Designing a nanobody against a bacterial tRNA methyltransferase

The target is a bacterial tRNA (guanosine(18)-2'-O)-methyltransferase: MDNKFIIDNLSPMVSENRLETFINVLNNRTYYITVVLEDLFQSHNASAVLRSCDCFGIQNVHVIENTYQFKENPDVSLGSSQWLTKFKYNSSENNSIKAIENLRKQGYRIVATTPHTNDVNLNDLDLEKGKIALFFGAELPGLSQTVLEQADEFVKIPMYGFTESFNISVSAAICLYDIVNRLKNSNIKWQLSELEKEELLAKWLKVSVRESEKILKLLKVRNS

The binder starts as this nanobody: DVQLQESGGGLVQAGGSLRLSCAASGSISLFLAIGWWRQAPGKEREFVARIFGAMETRLADSVKGRFTISIDSAENTLALQMNRLKPEDTAVYYCFARRFRKYWGQGTQVTVSS

Folding the sequences together gives this model.
Amino acid sequence: MDNKFIIDNLSPMVSENRLETFINVLNNRTYYITVVLEDLFQSHNASAVLRSCDCFGIQNVHVIENTYQFKENPDVSLGSSQWLTKFKYNSSENNSIKAIENLRKQGYRIVATTPHTNDVNLNDLDLEKGKIALFFGAELPGLSQTVLEQADEFVKIPMYGFTESFNISVSAAICLYDIVNRLKNSNIKWQLSELEKEELLAKWLKVSVRESEKILKLLKVRNS
Amino acid sequence: DVQLQESGGGLVQAGGSLRLSCAASGSISLFLAIGWWRQAPGKEREFVARIFGAMETRLADSVKGRFTISIDSAENTLALQMNRLKPEDTAVYYCFARRFRKYWGQGTQVTVSS
């Protein structure tokens, strides 16, 4: 179904304030950064990361399920995940390889978050080298050996205390805050194209309007 | 980038009529909303009329029954038919469009003499 048809017929069914909010959020969304979650097993961590993605304007989230199924906790995400685009990898022998291959095909650098001493400090990560797929691993074991062997770059959050790691949801929020702020203050073209905005607006309208698929079917038949 | 150009303003006696037109550089059908705002001397810009989505029109209470907003798809123009004009309608009238950005025309002066 054509995105213009969806937008033209569903836009009048939301308030002007709602539509203005959609447009403002759209103008702050990006595909330049994407987040990849490998085998997160605690639902509160998973949901907190999704909430951070929404807040910082990261539209696409990739979820790798080698050992654990990704489960959301609605009390933590508070509906934020309904606006995000999620890709799940759970049907291959090595889902991490499949995700990496897909992301590289789309032009993403594979950036692993690790607490290793020799990693690049987060604030020194060069955003101008191209699009970033930022990988976060499971709570205790971290990223798999597969991801560590395939990564193009390794980044750490510098820490100066006795504790040498953050909770994964905190790590994600810190990373996204730094990267998105630097991205918005750069010359990098991080904004969505007009076609990308149309596509996403149509999706959000279908989510927001009750019975939208039935309404669109009826209108398509009447106009045919 | 979208450009909007108003025409049809001028001087008219109270009780008279004017028709404003707004030409758009891109297809009018692509806007989420298109309409008219006005600004009287010393006052803030105020809403007059708009078309929202496919068919929803809305007019400010002060102009209901006197003004009509329409789109001419063949000419790719937005029109505002203004009837029974009052001195209070004197203002610069701006064409307004909304896609993912807000677009404003340069404005056209409407003066209603008593």
């Amino acid at each position: 179904m054509d995105n213009k048809f969806i937008i033209d017929n569903l836009s009048p069914m939301v308030s002007e304030n709602r539509l203005e909010t959609f447009i403002n959020v759209l103008n702050n969304r990006t595909y330049y950064i994407t987040v990849v979650l490998e085998d997160l097993f605690q639902s509160h961590n998973a949901s907190a990361v999704l909430r951070s993605c929404d807040c910082f304007g990261i539209q696409n989230v990739h979820v790798i399920e080698n050992t654990y199924q990704f489960k959301e906790n609605p009390d933590v995400s508070l509906g934020s995940s309904q606006w995000l685009t999620k890709f799940k990898y759970n049907s291959s022998e090595n889902n991490s390889i499949k995700a990496i291959e897909n992301l590289r095909k789309q032009g993403y650098r594979i950036v692993a978050t690790t607490p290793h001493t020799n990693d690049v400090n987060l604030n020194d990560l060069d955003l101008e080298k191209g699009k970033i797929a930022l990988f976060f691993g499971a709570e205790l074991p971290g990223l798999s050996q597969t991801v560590l062997e395939q990564a193009d770059e390794f980044v750490k959050i510098p820490m100066y205390g006795f504790t040498e790691s953050f909770n994964i949801s905190v790590s994600a929020a810190i990373c996204l805050y730094d990267i998105v702020n630097r991205l918005k203050n750069s010359n990098i073209k991080w904004q969505l194209s007009e076609l990308e905005k149309e596509e996403l607006l149509a999706k959000w309208l279908k989510v927001s309007v009750r019975e939208s698929e039935k309404i669109l079917k009826l209108l398509k038949v009447r106009n045919s | 980038d979208v450009q909007l150009q108003e025409s049809g303003g001028g001087l008219v006696q109270a009780g008279g009529s004017l028709r404003l037109s707004c030409a758009a550089s891109g297809s009018i059908s692509l806007f989420l909303a298109i309409g008219w705002w006005r600004q009287a001397p010393g006052k803030e810009r105020e809403f007059v009329a708009r078309i929202f989505g496919a068919m929803e029109t809305r007019l400010a209470d002060s102009v209901k029954g006197r003004f009509t907003i329409s789109i001419d798809s063949a000419e790719n123009t937005l029109a505002l038919q203004m009837n029974r004009l009052k001195p209070e309608d004197t203002a610069v009238y701006y064409c307004f469009a909304r896609r993912f950005r807000k677009y404003w025309g340069q404005g056209t002066q409407v003066t209603v003499s008593s």

The site is helical, mixing acidic target residues (D8, E16, E20, E194, E198) with nonpolar ones (P12, L19, I23, L26, L201). All three binder loops, CDR1 to CDR3, reach it. Numbering is sequential along each chain, not an antibody scheme, and edited positions are always the binder's. Every structure and outcome here is computed rather than measured.

Q: In CDR2, G53 grazes target D8 and P12. What does G to M at position 53 do?

A: It is expected to hurt greatly. The model finds no reliable placement for the mutant, perhaps because the loop, as it stands, cannot accommodate a side chain here.

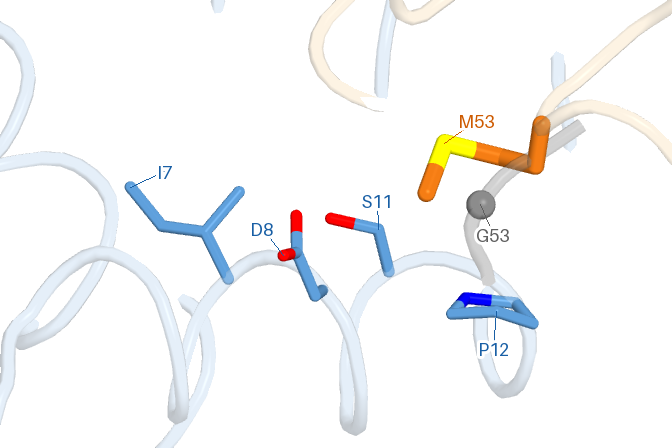
G to M at position 53 near target I7, D8, S11 and P12, with the old residue gray, the new orange and the target blue. In every panel, a dashed line is a polar contact in that particular model; the discussion ignores those that don't recur across predictions.

Q: A54 forms a backbone-to-backbone hydrogen bond with target D8. What about A to N at position 54?

A: This mutant is far more likely to bind, by the model, and becomes the running best. N54 rests against target D8 and N9, polar neighbors that plausibly suit its amide. Binder R58 gains a hydrogen bond to the backbone of target P12, while binder F52 leaves target L19.

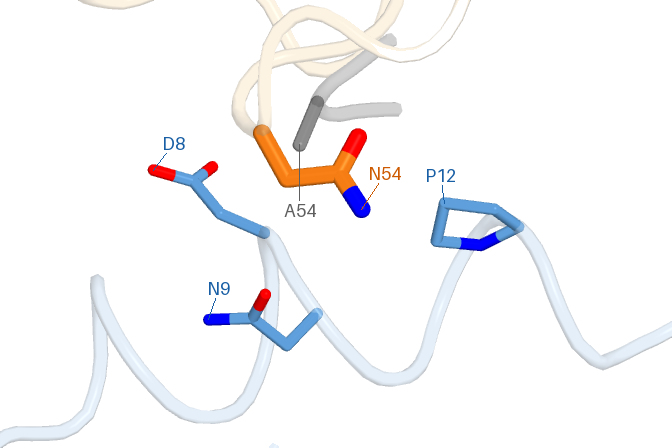
A to N at position 54, with target D8, N9 and P12.

Q: In CDR3, R99 forms salt bridges with target E194 and E198. How does R to Y at position 99 fare?

A: The edit is expected to hurt. Tyrosine touches E194 and hydrogen-bonds to E198, but a neutral ring probably cannot replace a positive charge between two acids.

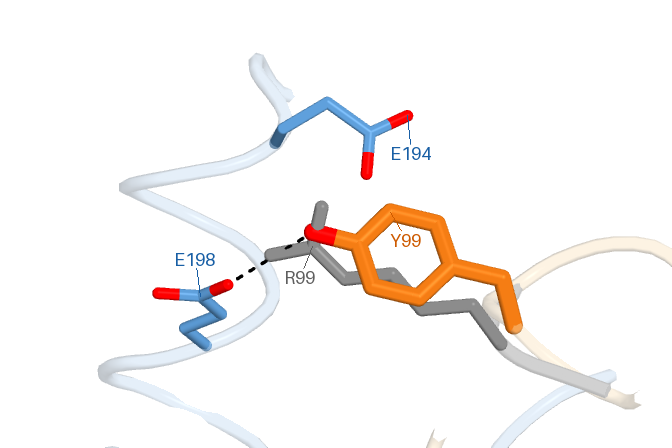
R to Y at position 99, with target E194 and E198.

Q: R50 makes a salt bridge with target E16, and R58 bonds to the backbone of target P12. What if R to Y at position 50 joins R to M at position 58?

A: Binding becomes far less likely, by the model. The binder shifts, Y50 hydrogen-bonds to E16, and M58 only brushes P12. Losing the salt bridge may matter, though the edits cannot be judged separately.

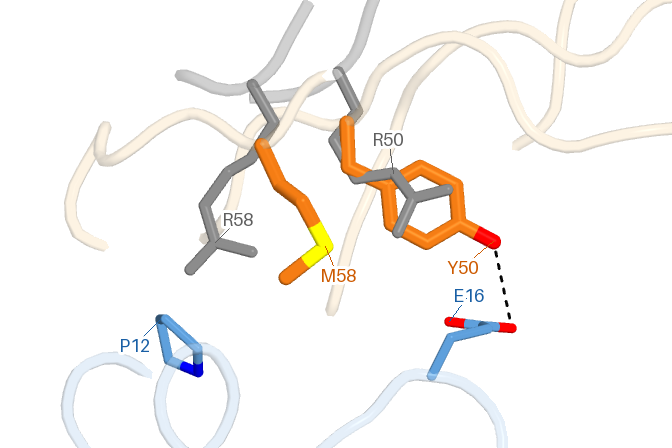
R to Y at position 50 and R to M at position 58, with target P12 and E16.

Q: G53 grazes target D8. In CDR3, F100 nestles among target L26, E194, K197 and E198, its backbone bonded to target N27. What follows from G to T at position 53 with F to N at position 100?

A: The pair is expected to hurt badly. No dependable bound structure emerges, so contacts cannot apportion the blame.

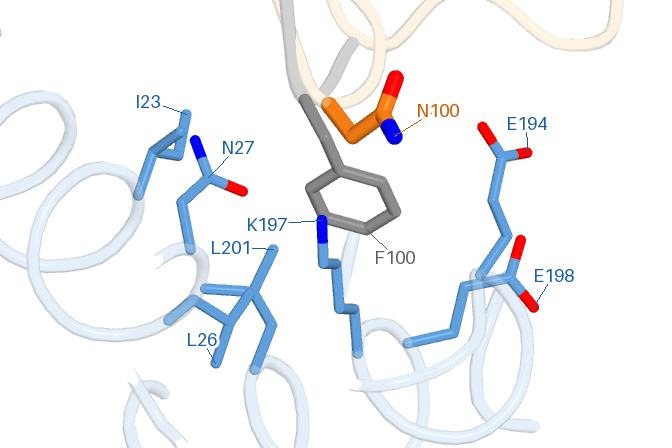
F to N at position 100, laid onto the earlier pose, with target I23, L26, N27, E194, K197, E198 and L201.

Q: From those same contacts, what about G to I at position 53 with F to E at position 100?

A: The model rates this mutant less likely to bind. It docks differently: I53 meets target L19 and I23 and makes a backbone hydrogen bond with target S11, while E100 scarcely reaches target N27. The acids around the ring's former seat may repel glutamate, but either edit could drive the change.

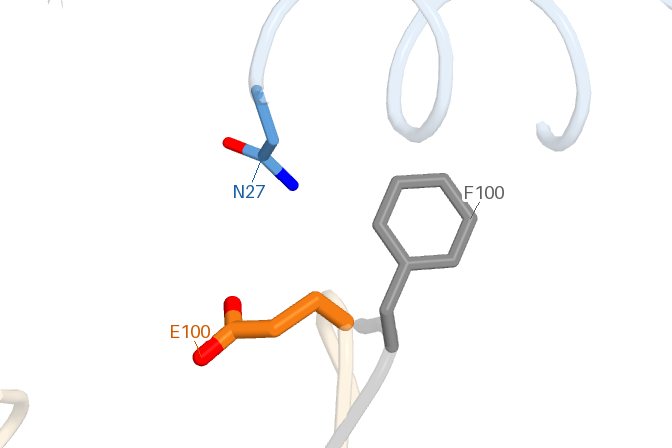
F to E at position 100 near target N27, with the old binder laid onto the new pose.

Q: And G to T at position 53 alone, where glycine just skims target D8?

A: It is expected to hurt greatly, again leaving no reliable placement. Threonine thus does damage even with binder F100 intact, possibly because branching near the backbone strains this loop.

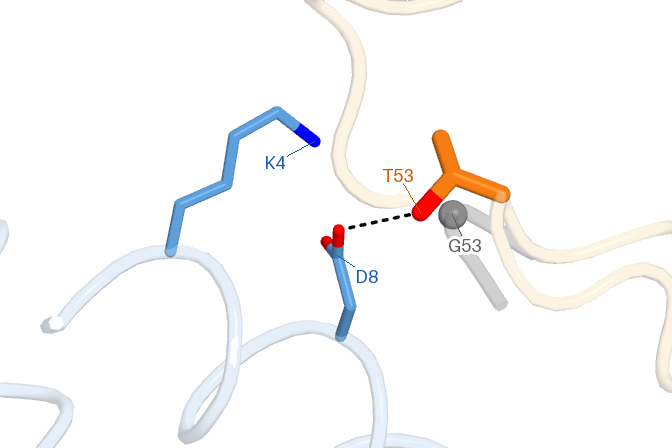
G to T at position 53, with target K4 and D8.

Q: In CDR3, R98 forms a salt bridge with target E20 and lies against target I23. What does R to S at position 98 do?

A: It makes binding less likely, by the model. Serine holds no lasting contact, although binder F52 picks up target S11. Arginine seems to supply both the charge and the reach needed here.

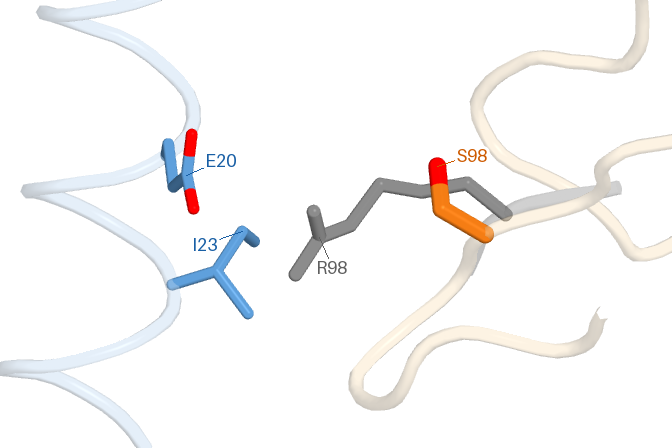
R to S at position 98, with target E20 and I23.

Q: L30 in CDR1 now has no stable contact, and E56 in CDR2 brushes target P12. How does L to R at position 30 fare with E to T at position 56?

A: Together they are expected to help, and both join the running best. T56 settles against P12, R30 just reaches target E194, and binder F52 gains target S11. Closer packing or a more positive binder facing an acidic site could explain it; neither edit is tested alone.

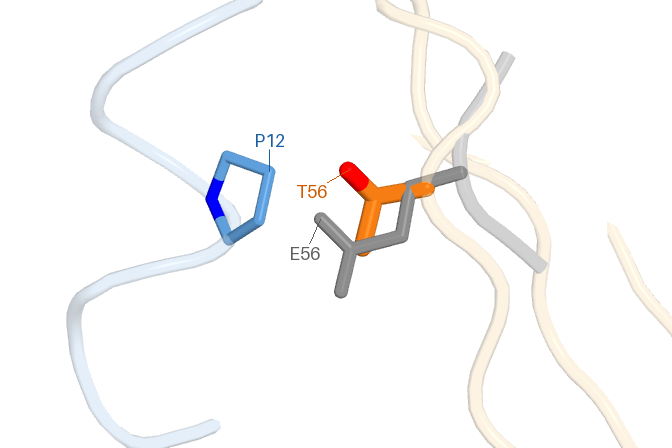
E to T at position 56, with target P12.

Q: N54 sits against target D8 and N9, now hydrogen-bonding to the latter. What about N to R at position 54?

A: This mutant is far less likely to bind, by the model. R54 hardly meets D8, binder T56 leaves target P12, and binder K102 loses its salt bridge to target E20, although binder F52 and F100 gain packing. Arginine is probably too long for this spot, however suitable its charge looks.

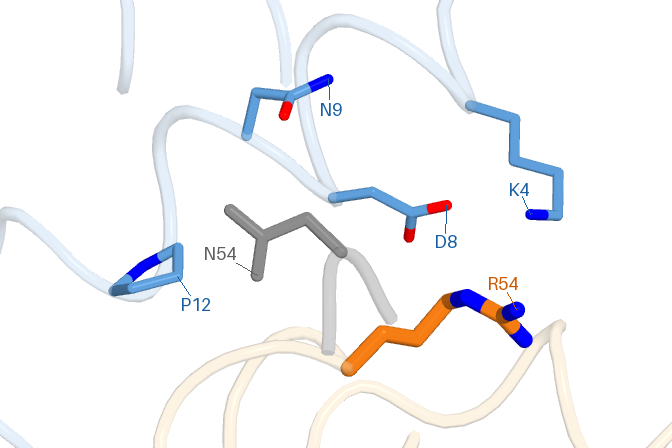
N to R at position 54, with target K4, D8, N9 and P12.

Q: In CDR2, F52 covers target S11 and P12. What comes of F to N at position 52?

A: The change is expected to hurt. N52 keeps only P12, and binder T56 loses its hold on that proline. The broad ring likely both covers the helix and supports neighboring contacts.

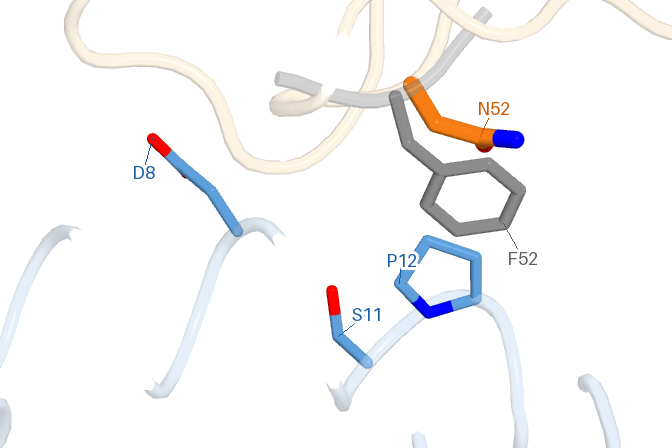
F to N at position 52, with target D8, S11 and P12.

Q: In CDR1, L32 touches target I23 and L201, while T56 rests on target P12. What about L to F at position 32 with T to V at position 56?

A: By the model, binding is much less likely. F32 lies against target E20, I23 and N24, and V56 moves to target S11 and L19. The larger ring may displace the binder, or the lost hydroxyl may matter.

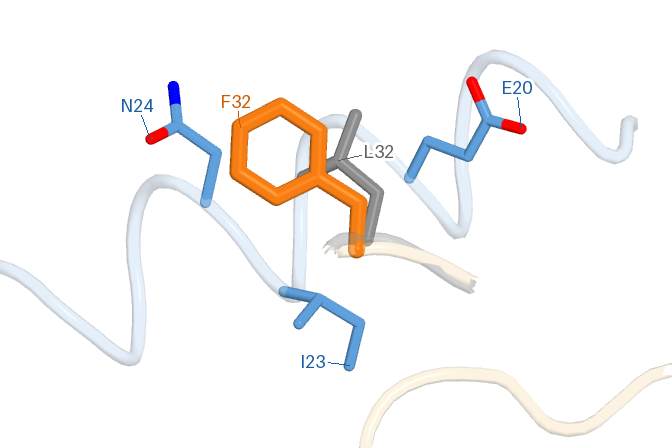
L to F at position 32 near target E20, I23 and N24, with the old binder laid onto the new pose.

Q: G53 still only grazes target D8. What does G to M at position 53 do in a binder carrying R30, N54 and T56?

A: This time it is expected to help, and it enters the running best. M53 now packs against D8. The same edit fares badly in the starting design, so the intervening edits presumably position the loop to accept a flexible, unbranched side chain.

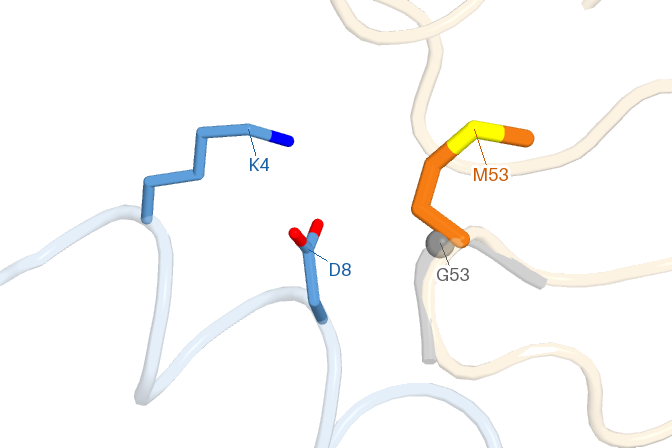
G to M at position 53, with target K4 and D8.

Q: F100 remains among target L26, E194, K197 and E198. How does F to W at position 100 fare?

A: The mutant is about as likely to bind, by the model, so phenylalanine stays. Tryptophan keeps the backbone bond to target N27, reaches target L201 and hydrogen-bonds to E194. Either ring seems to fill the space adequately.

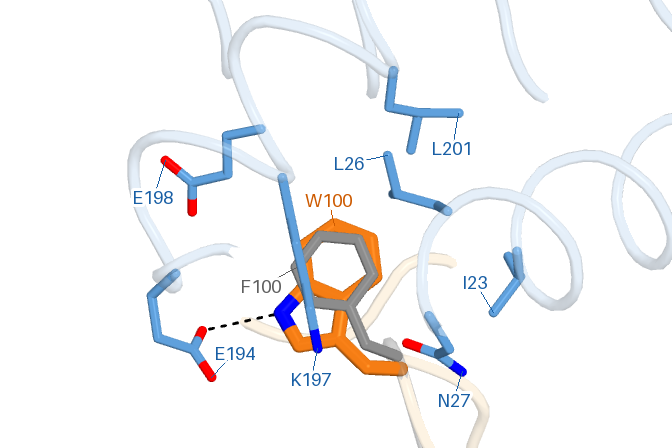
F to W at position 100, with target I23, L26, N27, E194, K197, E198 and L201.

Q: L32 still contacts target I23 and L201. What about L to V at position 32?

A: It is expected to make little difference, and leucine is kept. Valine meets target I7 and L19 instead, and binder R50 adds packing against target E16. One nonpolar patch apparently substitutes for another.

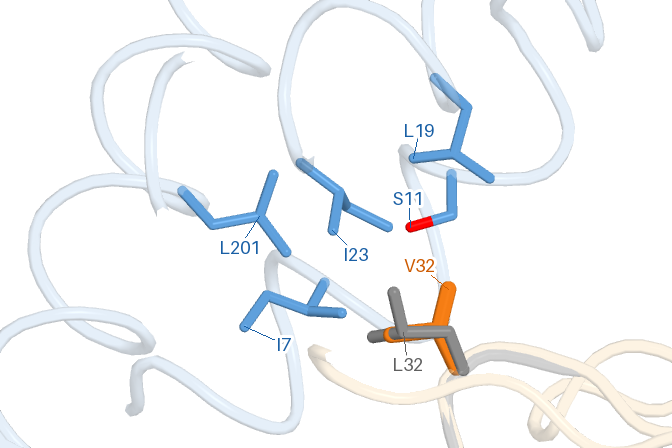
L to V at position 32, with target I7, S11, L19, I23 and L201.

Q: R50 pairs with target E16, and F100 contacts target L26, E194, K197 and E198. What follows from R to Y at position 50 with F to S at position 100?

A: The combination is expected to hurt severely, and the model cannot settle on a bound arrangement. Removing a salt bridge and an aromatic anchor together probably costs too much, though each edit's share is unknown.

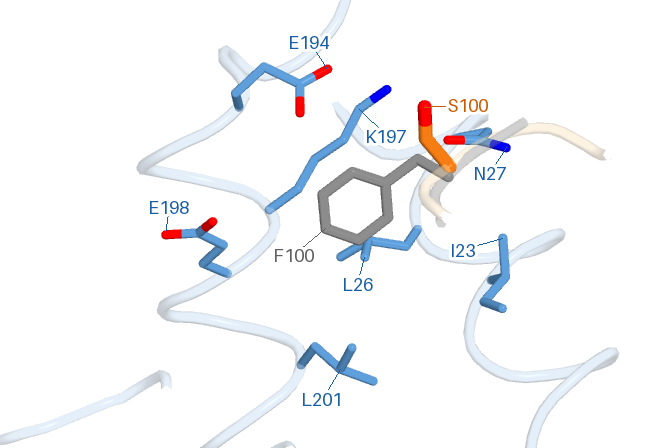
F to S at position 100, laid onto the earlier pose, with target I23, L26, N27, E194, K197, E198 and L201.

The overall best carries R30, M53, N54 and T56 and is far more likely to bind than the start, by the model, with a confidently predicted interface: DVQLQESGGGLVQAGGSLRLSCAASGSISRFLAIGWWRQAPGKEREFVARIFMNMTTRLADSVKGRFTISIDSAENTLALQMNRLKPEDTAVYYCFARRFRKYWGQGTQVTVSS

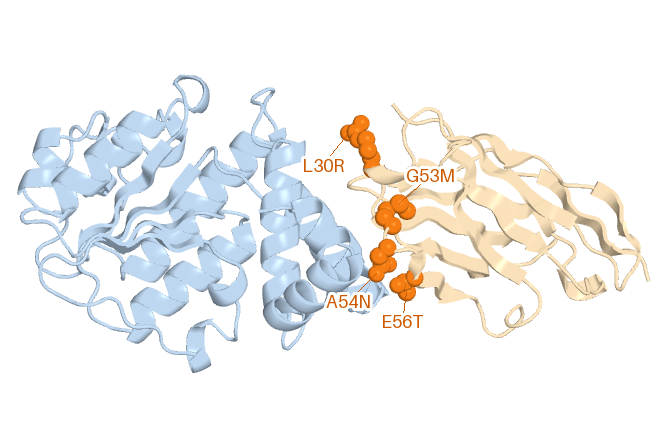
The final complex, with the target pale blue, the binder pale orange and the changed side chains as orange spheres.

Against this target, the predictions favor binder arginines facing glutamates: R98 at target E20, R99 at target E194 and E198, and, judging only from paired edits, R50 at target E16. They also favor an aromatic ring at position 100 and a modest aliphatic side chain at position 32. Along target D8 to P12, they prefer a close-fitting CDR2 with aromatic F52 and compact, polar N54. T56 is supported only together with R30, and M53 only once the other three edits are present.

The predictions disfavor neutralizing the salt-bridging arginines, trading the rings for small polar residues, and placing threonine at position 53 or arginine at position 54.